The target was a PTS EIIA type-2 domain-containing protein from Pseudomonadota.

Target sequence: MEIGDFLTPERIVLDTKLRDKAHLISEAARLCHVPHAGPPPAAIEDALLARERLGSTGLGAGFALPHARVEGLDDYVGLFLRLAKPIAFEAIDGQPVDLAFVLLIPFETKTPHVAVLAAIARRIRDAAVAARLRAAKTPDAVRDLLTGTKTS

Starting minibinder sequence: SKREARRKELLEDIEMYPHAVEDPADYKKIKKIHESFKKTGNIKDLIKQLEALNTKDSKDDAKMAKKLL

In silico complex, binder last:
């Protein structure tokens, strides 16, 4: 499973200002929308909100992994956000969130979505990687940090 | 060692499994089972409870957990 298969530089947004969890989810829906294909922003937002209501996707150490299955997707869609200011997210450790990876999940996949979620969390929960993500100056640097070594 | 790294990876995957459950009824039940596992560390009990729940998601979770036996 390769994070780079669904993460592009255009869906890496650095130092964005968001007010709260609801605003982050609304912006994620807008940024993940593909204009001529796939679900409208409202459907993406509704799916992300519904999943968040089951329990916070704030995994600790300033990281959140909002995610949901969304009808009409052909493949995973990833979005990375680094926030200019941390926001409250009801994370498991009580810390505000400044790093988010949003994952939209198609109903049919080659890779089980639990494996994809675990791989993303494992990469970003690495303290050295998280520090580099916070210091990165370009979307390309972020993508390289998230994809890791993929050589065969 | 590679064996220890693999086991750590499997435990991290299992920790994430409740987040992959999207049915609200299954989510709450599977989350409670995993909370019990966090307290006891008992993988066989985790598997037994997930299999008894007998849903698609709980069976897939049990299959993943069995890799730790």
């Amino acid at each position: 499973m390769e994070i780079g298969d669904f993460l592009t530089p255009e869906r890496i947004v650095l130092d964005t200002k968001l007010r709260d969890k609801a605003h982050l989810i609304s912006e994620a829906a807008r940024l993940c929308h593909v204009p001529h294909a796939g679900p409208p922003p409202a459907a993406i937002e509704d799916a992300l909100l519904a999943r968040e209501r089951l329990g916070s996707t704030g995994l600790g150490a300033g990281f959140a992994l909002p995610h949901a299955r969304v009808e009409g997707l052909d493949d995973y869609v990833g979005l990375f956000l680094r926030l200019a200011k941390p926001i409250a997210f009801e994370a498991i450790d009580g810390q505000p969130v400044d790093l988010a990876f949003v994952l939209l999940i198609p109903f049919e996949t080659k890779t089980p979505h639990v494996a994809v979620l675990a791989a993303i969390a494992r990469r970003i929960r690495d303290a050295a990687v998280a520090a580099r993500l916070r210091a990165a100056k370009t979307p390309d640097a972020v993508r390289d940090l998230l994809t890791g070594t993929k050589t065969s | 060692s590679k064996r220890e790294a693999r086991r750590k990876e499997l435990l991290e995957d299992i920790e994430m499994y409740p987040h992959a459950v999207e049915d609200p009824a299954d989510y709450k039940k599977i989350k409670k089972i995993h909370e019990s596992f966090k307290k006891t560390g008992n993988i066989k009990d985790l598997i037994k409870q997930l299999e008894a729940l007998n849903t698609k998601d709980s069976k897939d979770d049990a299959k993943m957990a069995k890799k730790l036996l």

Every structure and effect described here was computed by a model, and none was measured.

The first design changed the binder's aspartate 13 to phenylalanine and glutamate 22 to isoleucine. Asp13 had rested on target Ala118 and formed a salt bridge with Arg122, while Glu22 had lain against target Arg69. This design was predicted to underperform the starting binder. It had no reliable pose, but removing acids beside the target's arginines may have been costly.

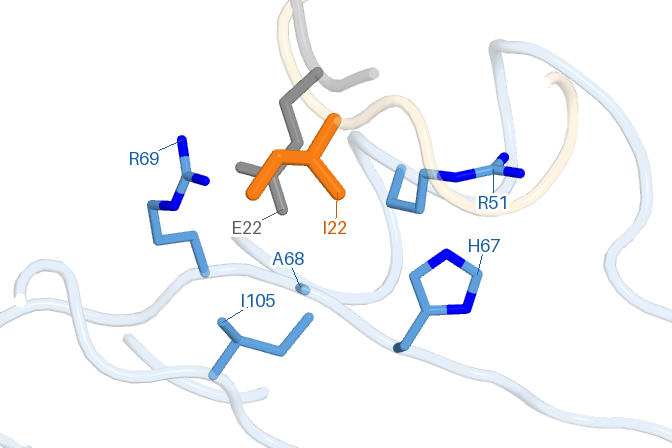
Glutamate 22 to isoleucine near target His67, Ala68 and Arg69, with the old side chain gray, the new one orange and target residues blue. Each close-up shows one of several predicted models, with close polar atoms joined by dashes; the text counts only contacts that most of the models share.

The next design combined glutamate 9 to glutamine, methionine 16 to leucine, tyrosine 27 to tryptophan and methionine 64 to valine. On the target, Glu9 had paired with Arg122, Met16 had covered Leu59, Leu117, Ala118 and Ala121, Tyr27 had met Leu54, and Met64 had grazed Val114. The set appeared to compromise predicted binding severely. The model could not place the binder with confidence, though branched leucine may have fitted the hydrophobic patch less well than flexible methionine.

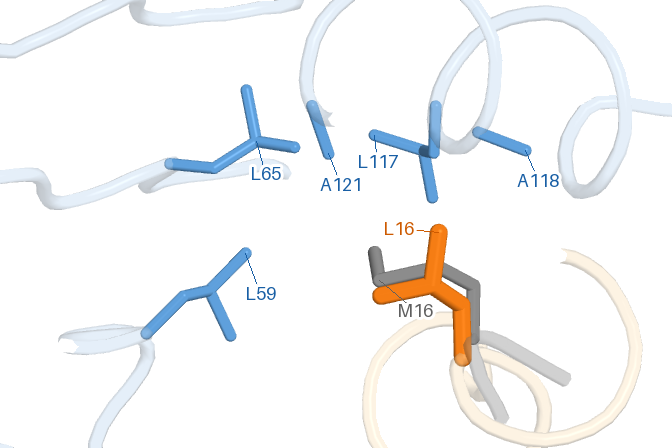
Methionine 16 to leucine near target Leu59, Leu117, Ala118 and Ala121.

Histidine 19 to glutamine was then paired with alanine 20 to asparagine. His19 had hydrogen-bonded to target Arg51 and, through backbone, to His67. Ala20 had packed on target His113 and Val114, with a backbone hydrogen bond to His113. The variant showed poorer predicted binding. Its pose was uncertain, but polar amides may have suited this partly hydrophobic surface badly.

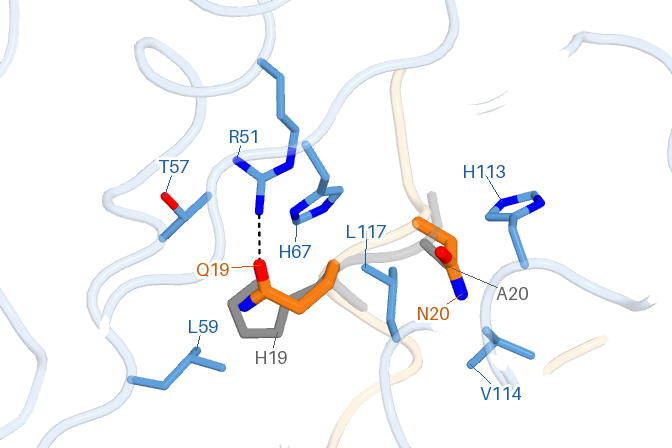
Histidine 19 to glutamine and alanine 20 to asparagine near target Arg51, His67, His113 and Val114.

Another design changed glutamate 12 to glutamine and histidine 19 to leucine. Glu12 had formed a salt bridge with target Arg122, and His19 had bonded to target Arg51 and His67. Swapped in, the pair boosted predicted binding, and this became the working design. Gln12 made no steady contact, but Leu19 packed on target Thr57, Leu59 and His67, with backbone hydrogen bonds to Arg51 and His67. Better filling of that pocket probably outweighed the lost salt bridge.

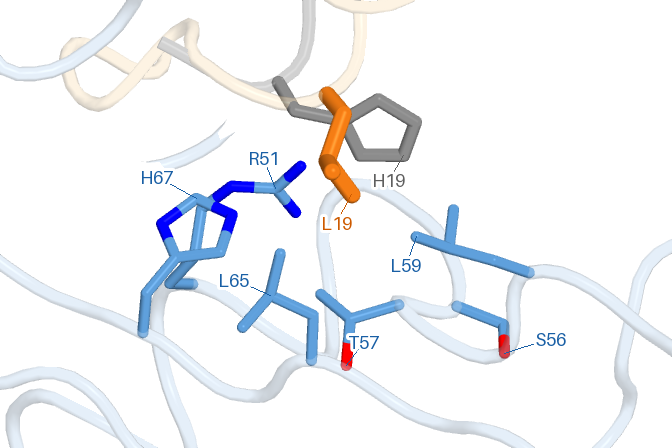
Histidine 19 to leucine among target Arg51, Thr57, Leu59 and His67.

Alanine 20 to valine came with aspartate 61 to glutamate. Ala20 had kept its backbone bond to target His113 and lain on Val114, which Asp61 only brushed. The result underperformed the working design in predicted binding. Val20 touched both target residues but lost the hydrogen bond, and Glu61 made no lasting contact. The binder's Asp13, Met16 and Tyr17 also lost packing, suggesting that extra bulk at 20 had shifted the first helix.

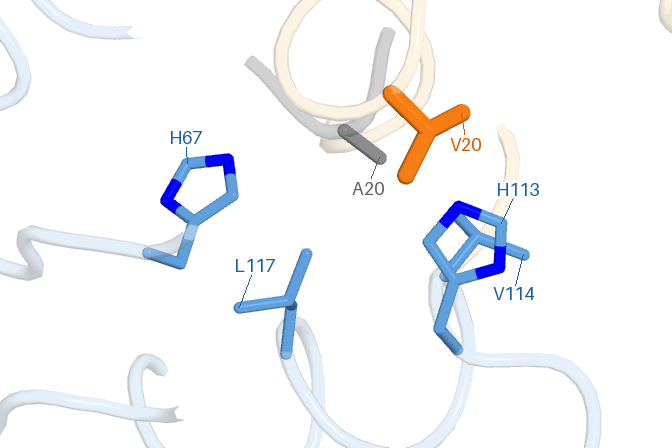
Alanine 20 to valine beside target His113 and Val114.

Alanine 20 to proline and valine 21 to isoleucine altered the same binder loop, where the old residues had made backbone hydrogen bonds to target His113 and Arg51, respectively. The pair appeared to weaken predicted binding greatly. No dependable pose emerged, but proline lacks an amide hydrogen and restricts the backbone, so it may have disrupted the loop's fit.

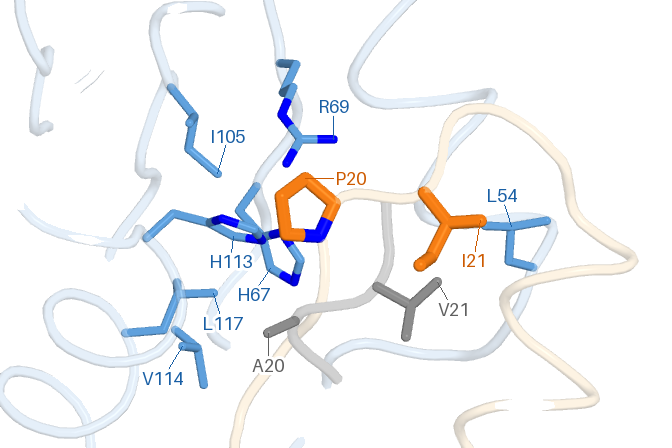
Alanine 20 to proline and valine 21 to isoleucine, laid onto the earlier design's pose near target His67, His113 and Val114.

The following design changed glutamate 9 to aspartate and glutamate 22 to alanine. Glu9 had leaned on target Arg122, while Glu22 had hydrogen-bonded to target His67 and touched Ala68, Arg69 and His113. The variant showed essentially unchanged predicted binding and was not kept. Asp9 hardly reached Arg122, and Ala22 retained only the packing on Arg69 and His113, so neither glutamate seemed essential here.

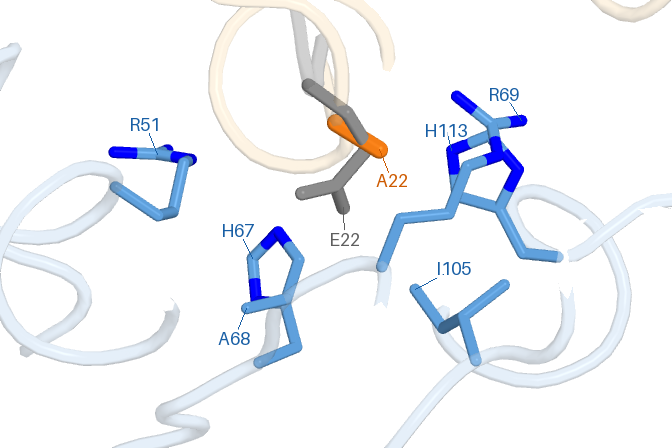
Glutamate 22 to alanine near target His67, Arg69 and His113.

Leucine 19 to tyrosine was tried with aspartate 61 to valine. Leu19 had sat among target Thr57, Leu59 and His67, and Asp61 at the edge of target Val114. Introducing the pair greatly boosted predicted binding, making this the working design. Tyr19 kept leucine's contacts, added packing on target Leu65, and hydrogen-bonded to the backbone of Thr57 and Leu65. Val61 still only grazed Val114, and binder Gln12 gained a hydrogen bond to target Arg122. Tyrosine probably mattered most, with a ring to fill the pocket and a hydroxyl to satisfy its backbone groups.

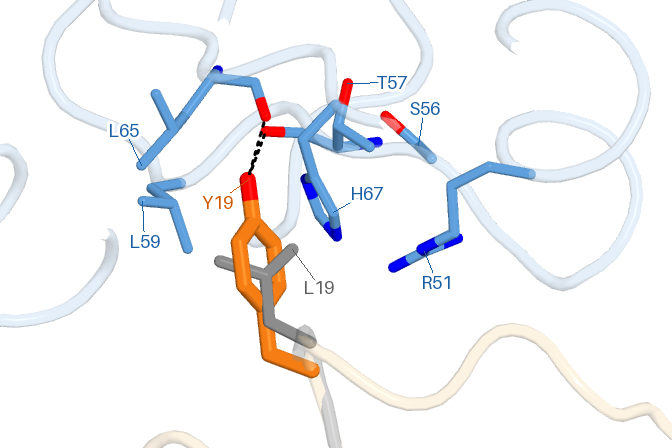
Leucine 19 to tyrosine among target Thr57, Leu59, Leu65 and His67.

Glutamine 12 to aspartate and tyrosine 27 to histidine followed. Gln12 had hydrogen-bonded to target Arg122, and Tyr27 had skimmed target Leu54. This design roughly matched the working design in predicted binding and was set aside. Asp12 made only glancing contact with target Ala118 and Arg122, as His27 did with Leu54, suggesting that both positions were peripheral.

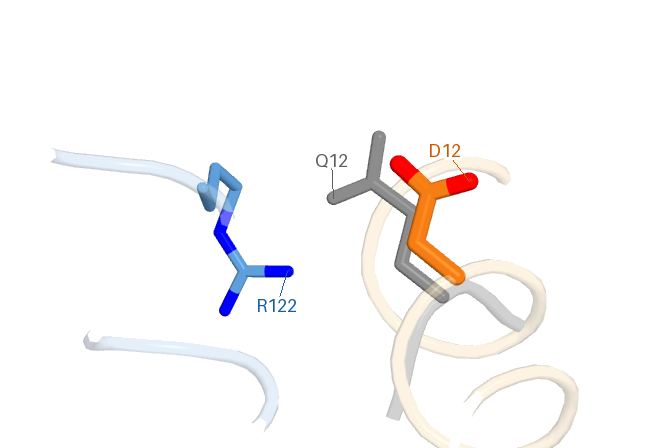
Glutamine 12 to aspartate beside target Arg122.

Tyrosine 27 to histidine was next combined with tyrosine 19 to leucine. Tyr27 had lightly touched target Leu54, while Tyr19 had bonded to the backbone of target Thr57 and Leu65. The pair appeared to compromise predicted binding heavily. His27 packed on Leu54, but Leu19 lost those side-chain hydrogen bonds and the packing on Leu65. Since His27 had just been tolerated, losing Tyr19 was the likelier cause.

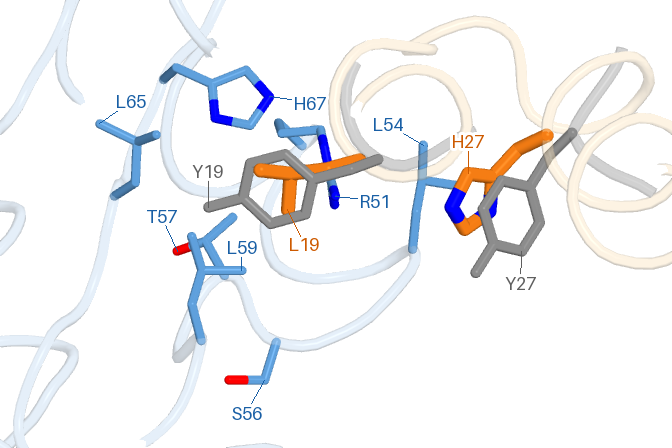
Tyrosine 19 to leucine and tyrosine 27 to histidine near target Leu54, Thr57, Leu59 and Leu65.

The next design changed leucine 11 to glutamate and aspartate 13 to glutamate. Leu11 had made no steady target contact, whereas Asp13 had lain on target Ala115 and Ala118 and paired with Arg122. The variant showed much poorer predicted binding. Glu13 kept the packing without the salt bridge, and Glu11 stayed off the target. The lost bridge may have contributed, or a charge at 11 may have unsettled the binder's own fold.

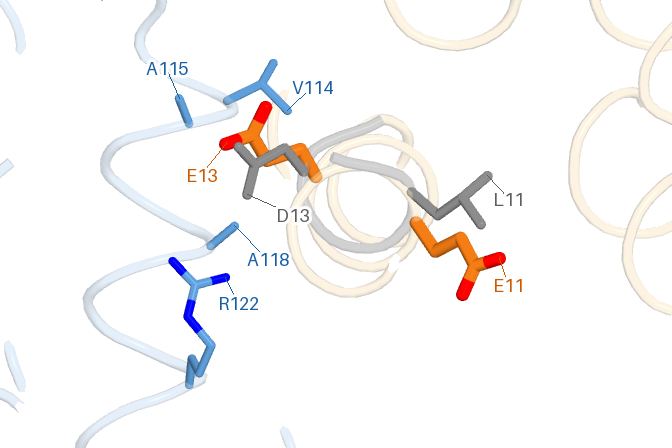
Aspartate 13 to glutamate and leucine 11 to glutamate, with target Ala115, Ala118 and Arg122.

Glutamate 22 to tyrosine came with lysine 29 to arginine. Glu22 had packed on target Ala68 and Arg69 and bonded to the Arg69 backbone, while Lys29 had no regular contact. Placed in the working design, the pair sharply impaired predicted binding. Tyr22 spread across target Arg51, His67, Ala68, Arg69 and His113 without a hydrogen bond, binder Gln12 lost its bond to target Arg122, and Arg29 stayed clear. These contacts did not readily explain so large a drop.

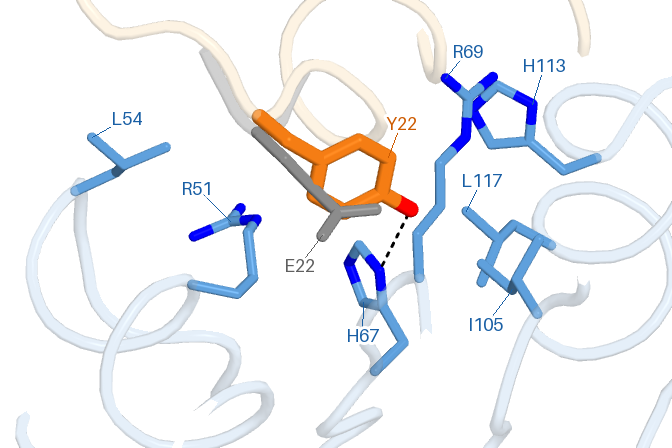
Glutamate 22 to tyrosine near target Arg51, His67, Arg69 and His113.

A broader design combined glutamate 9 to isoleucine, glutamate 22 to methionine, tyrosine 27 to phenylalanine and aspartate 57 to asparagine. On the target, Glu9 had touched Arg122, Glu22 had met Ala68 and Arg69, Tyr27 had brushed Leu54, and Asp57 had formed a salt bridge with Arg69. It fell far short of the working design in predicted binding. Met22 reached target Ile105 and Phe27 packed on Leu54, but Ile9 lost contact, Asn57 lost the bridge, and binder Tyr19 let go of target Thr57. Added hydrophobic contact apparently could not replace the polar anchors.

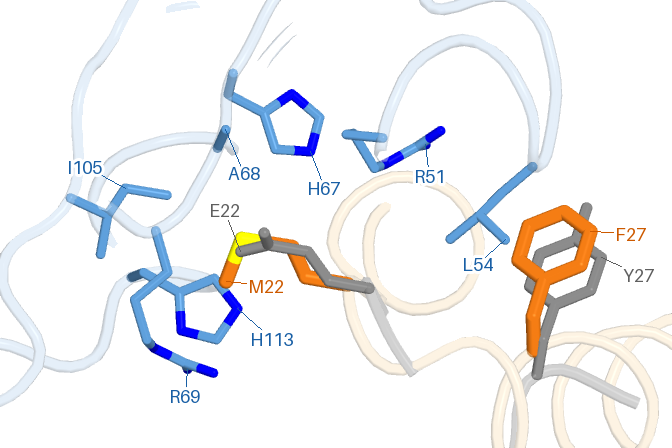
Glutamate 22 to methionine and tyrosine 27 to phenylalanine near target Leu54, Arg69 and Ile105.

Aspartate 13 to glutamate was then paired with tyrosine 19 to leucine. Asp13 had bridged to target Arg122, and Tyr19 had filled the pocket by target Thr57 and Leu65. The pair appeared to reduce predicted binding substantially. Glu13 kept the salt bridge this time, though it left target Ala115, while Leu19 again lacked the hydroxyl's bonds. This pointed once more to the tyrosine.

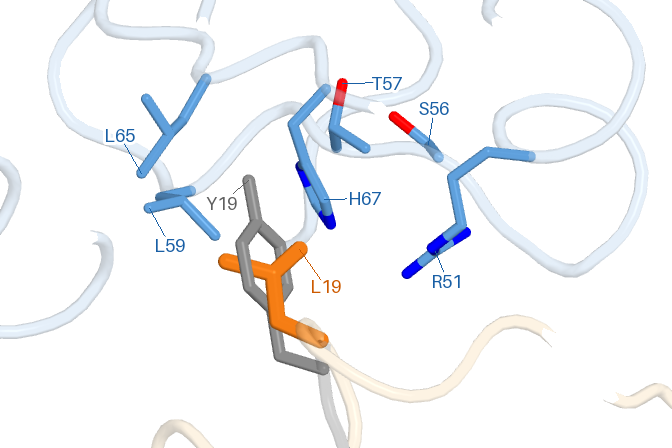
Tyrosine 19 to leucine near target Thr57, Leu59, Leu65 and His67.

Another design combined aspartate 13 to glutamate, glutamate 22 to tyrosine, tyrosine 27 to histidine and glutamate 35 to lysine. On the target, Asp13 had paired with Arg122, Glu22 had met Ala68 and Arg69, Tyr27 had grazed Leu54, and Glu35 had touched nothing steadily. The variant showed better predicted binding and became the working design. Tyr22 made the same broad contact as before, now with a hydrogen bond to target His67. His27 packed on Leu54, Glu13 lay on target Ala115 and Ala118 without the bridge, and Lys35 stayed away. Glu13, Tyr22 and His27 had each appeared in much poorer designs, so the gain may have depended on the combination or indirectly on Lys35.

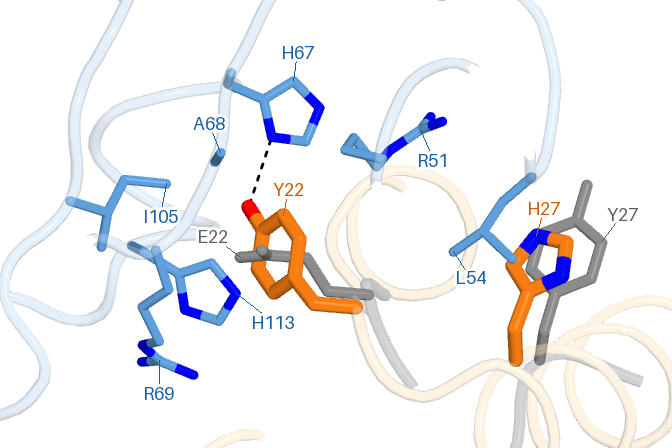
Glutamate 22 to tyrosine and tyrosine 27 to histidine near target Leu54, His67, Arg69 and His113.

Glutamate 13 to aspartate was tried with aspartate 57 to tyrosine. Glu13 had rested on target Ala115 and Ala118, while Asp57 had paired with target Arg69 and touched His113. Swapped in, the pair severely impaired predicted binding, and no trustworthy pose was found. Asp13 had worked in earlier designs, so replacing the acid at 57 with a bulky ring was the likelier cause.

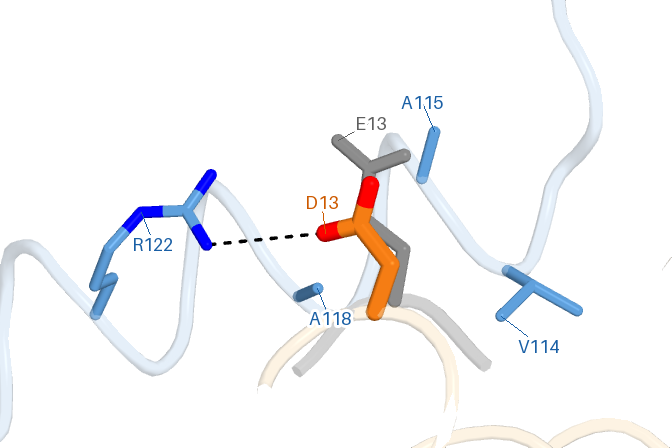
Glutamate 13 to aspartate near target Ala115, Ala118 and Arg122.

The best design overall carried Gln12, Glu13, Tyr19, Tyr22, His27, Lys35 and Val61. It was predicted to bind far better than the starting binder, with a confidently modelled interface.

Final sequence: SKREARRKELLQEIEMYPYAVYDPADHKKIKKIHKSFKKTGNIKDLIKQLEALNTKDSKDVAKMAKKLL

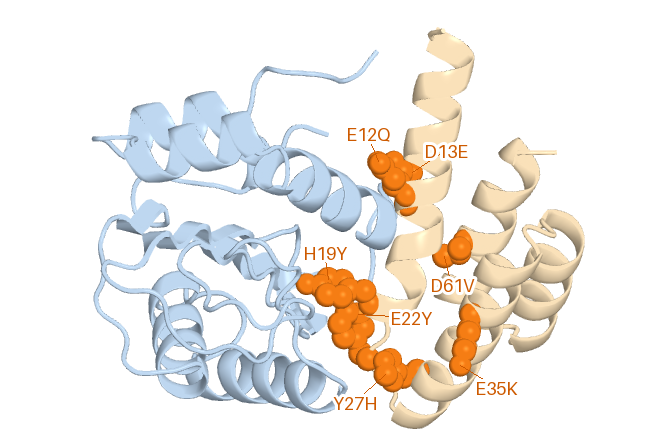
The final complex, with the target pale blue, the binder pale orange and side chains that differ from the start as orange spheres.

The predictions most clearly favored tyrosine at binder position 19, packed among target Thr57, Leu59, Leu65 and His67 and hydrogen-bonded to the pocket's backbone. They also favored keeping a small alanine at 20 against target His113, and an aspartate at 57 opposite target Arg69, though neither was tested alone. Hydrophobic binder residues Met16, Tyr17, Val61 and Met64 gathered around target Val114, with Met16 extending to Leu117 and Ala118.

Tyrosine at binder position 22 and glutamate at 13 were favored only in combination with other substitutions. Position 27 accepted tyrosine or histidine beside target Leu54, and salt bridges to target Arg122 proved dispensable in the model. The predictions argued against shrinking Tyr19, putting a larger residue or proline at 20, and trading the charge at 57 for neutral or bulky side chains.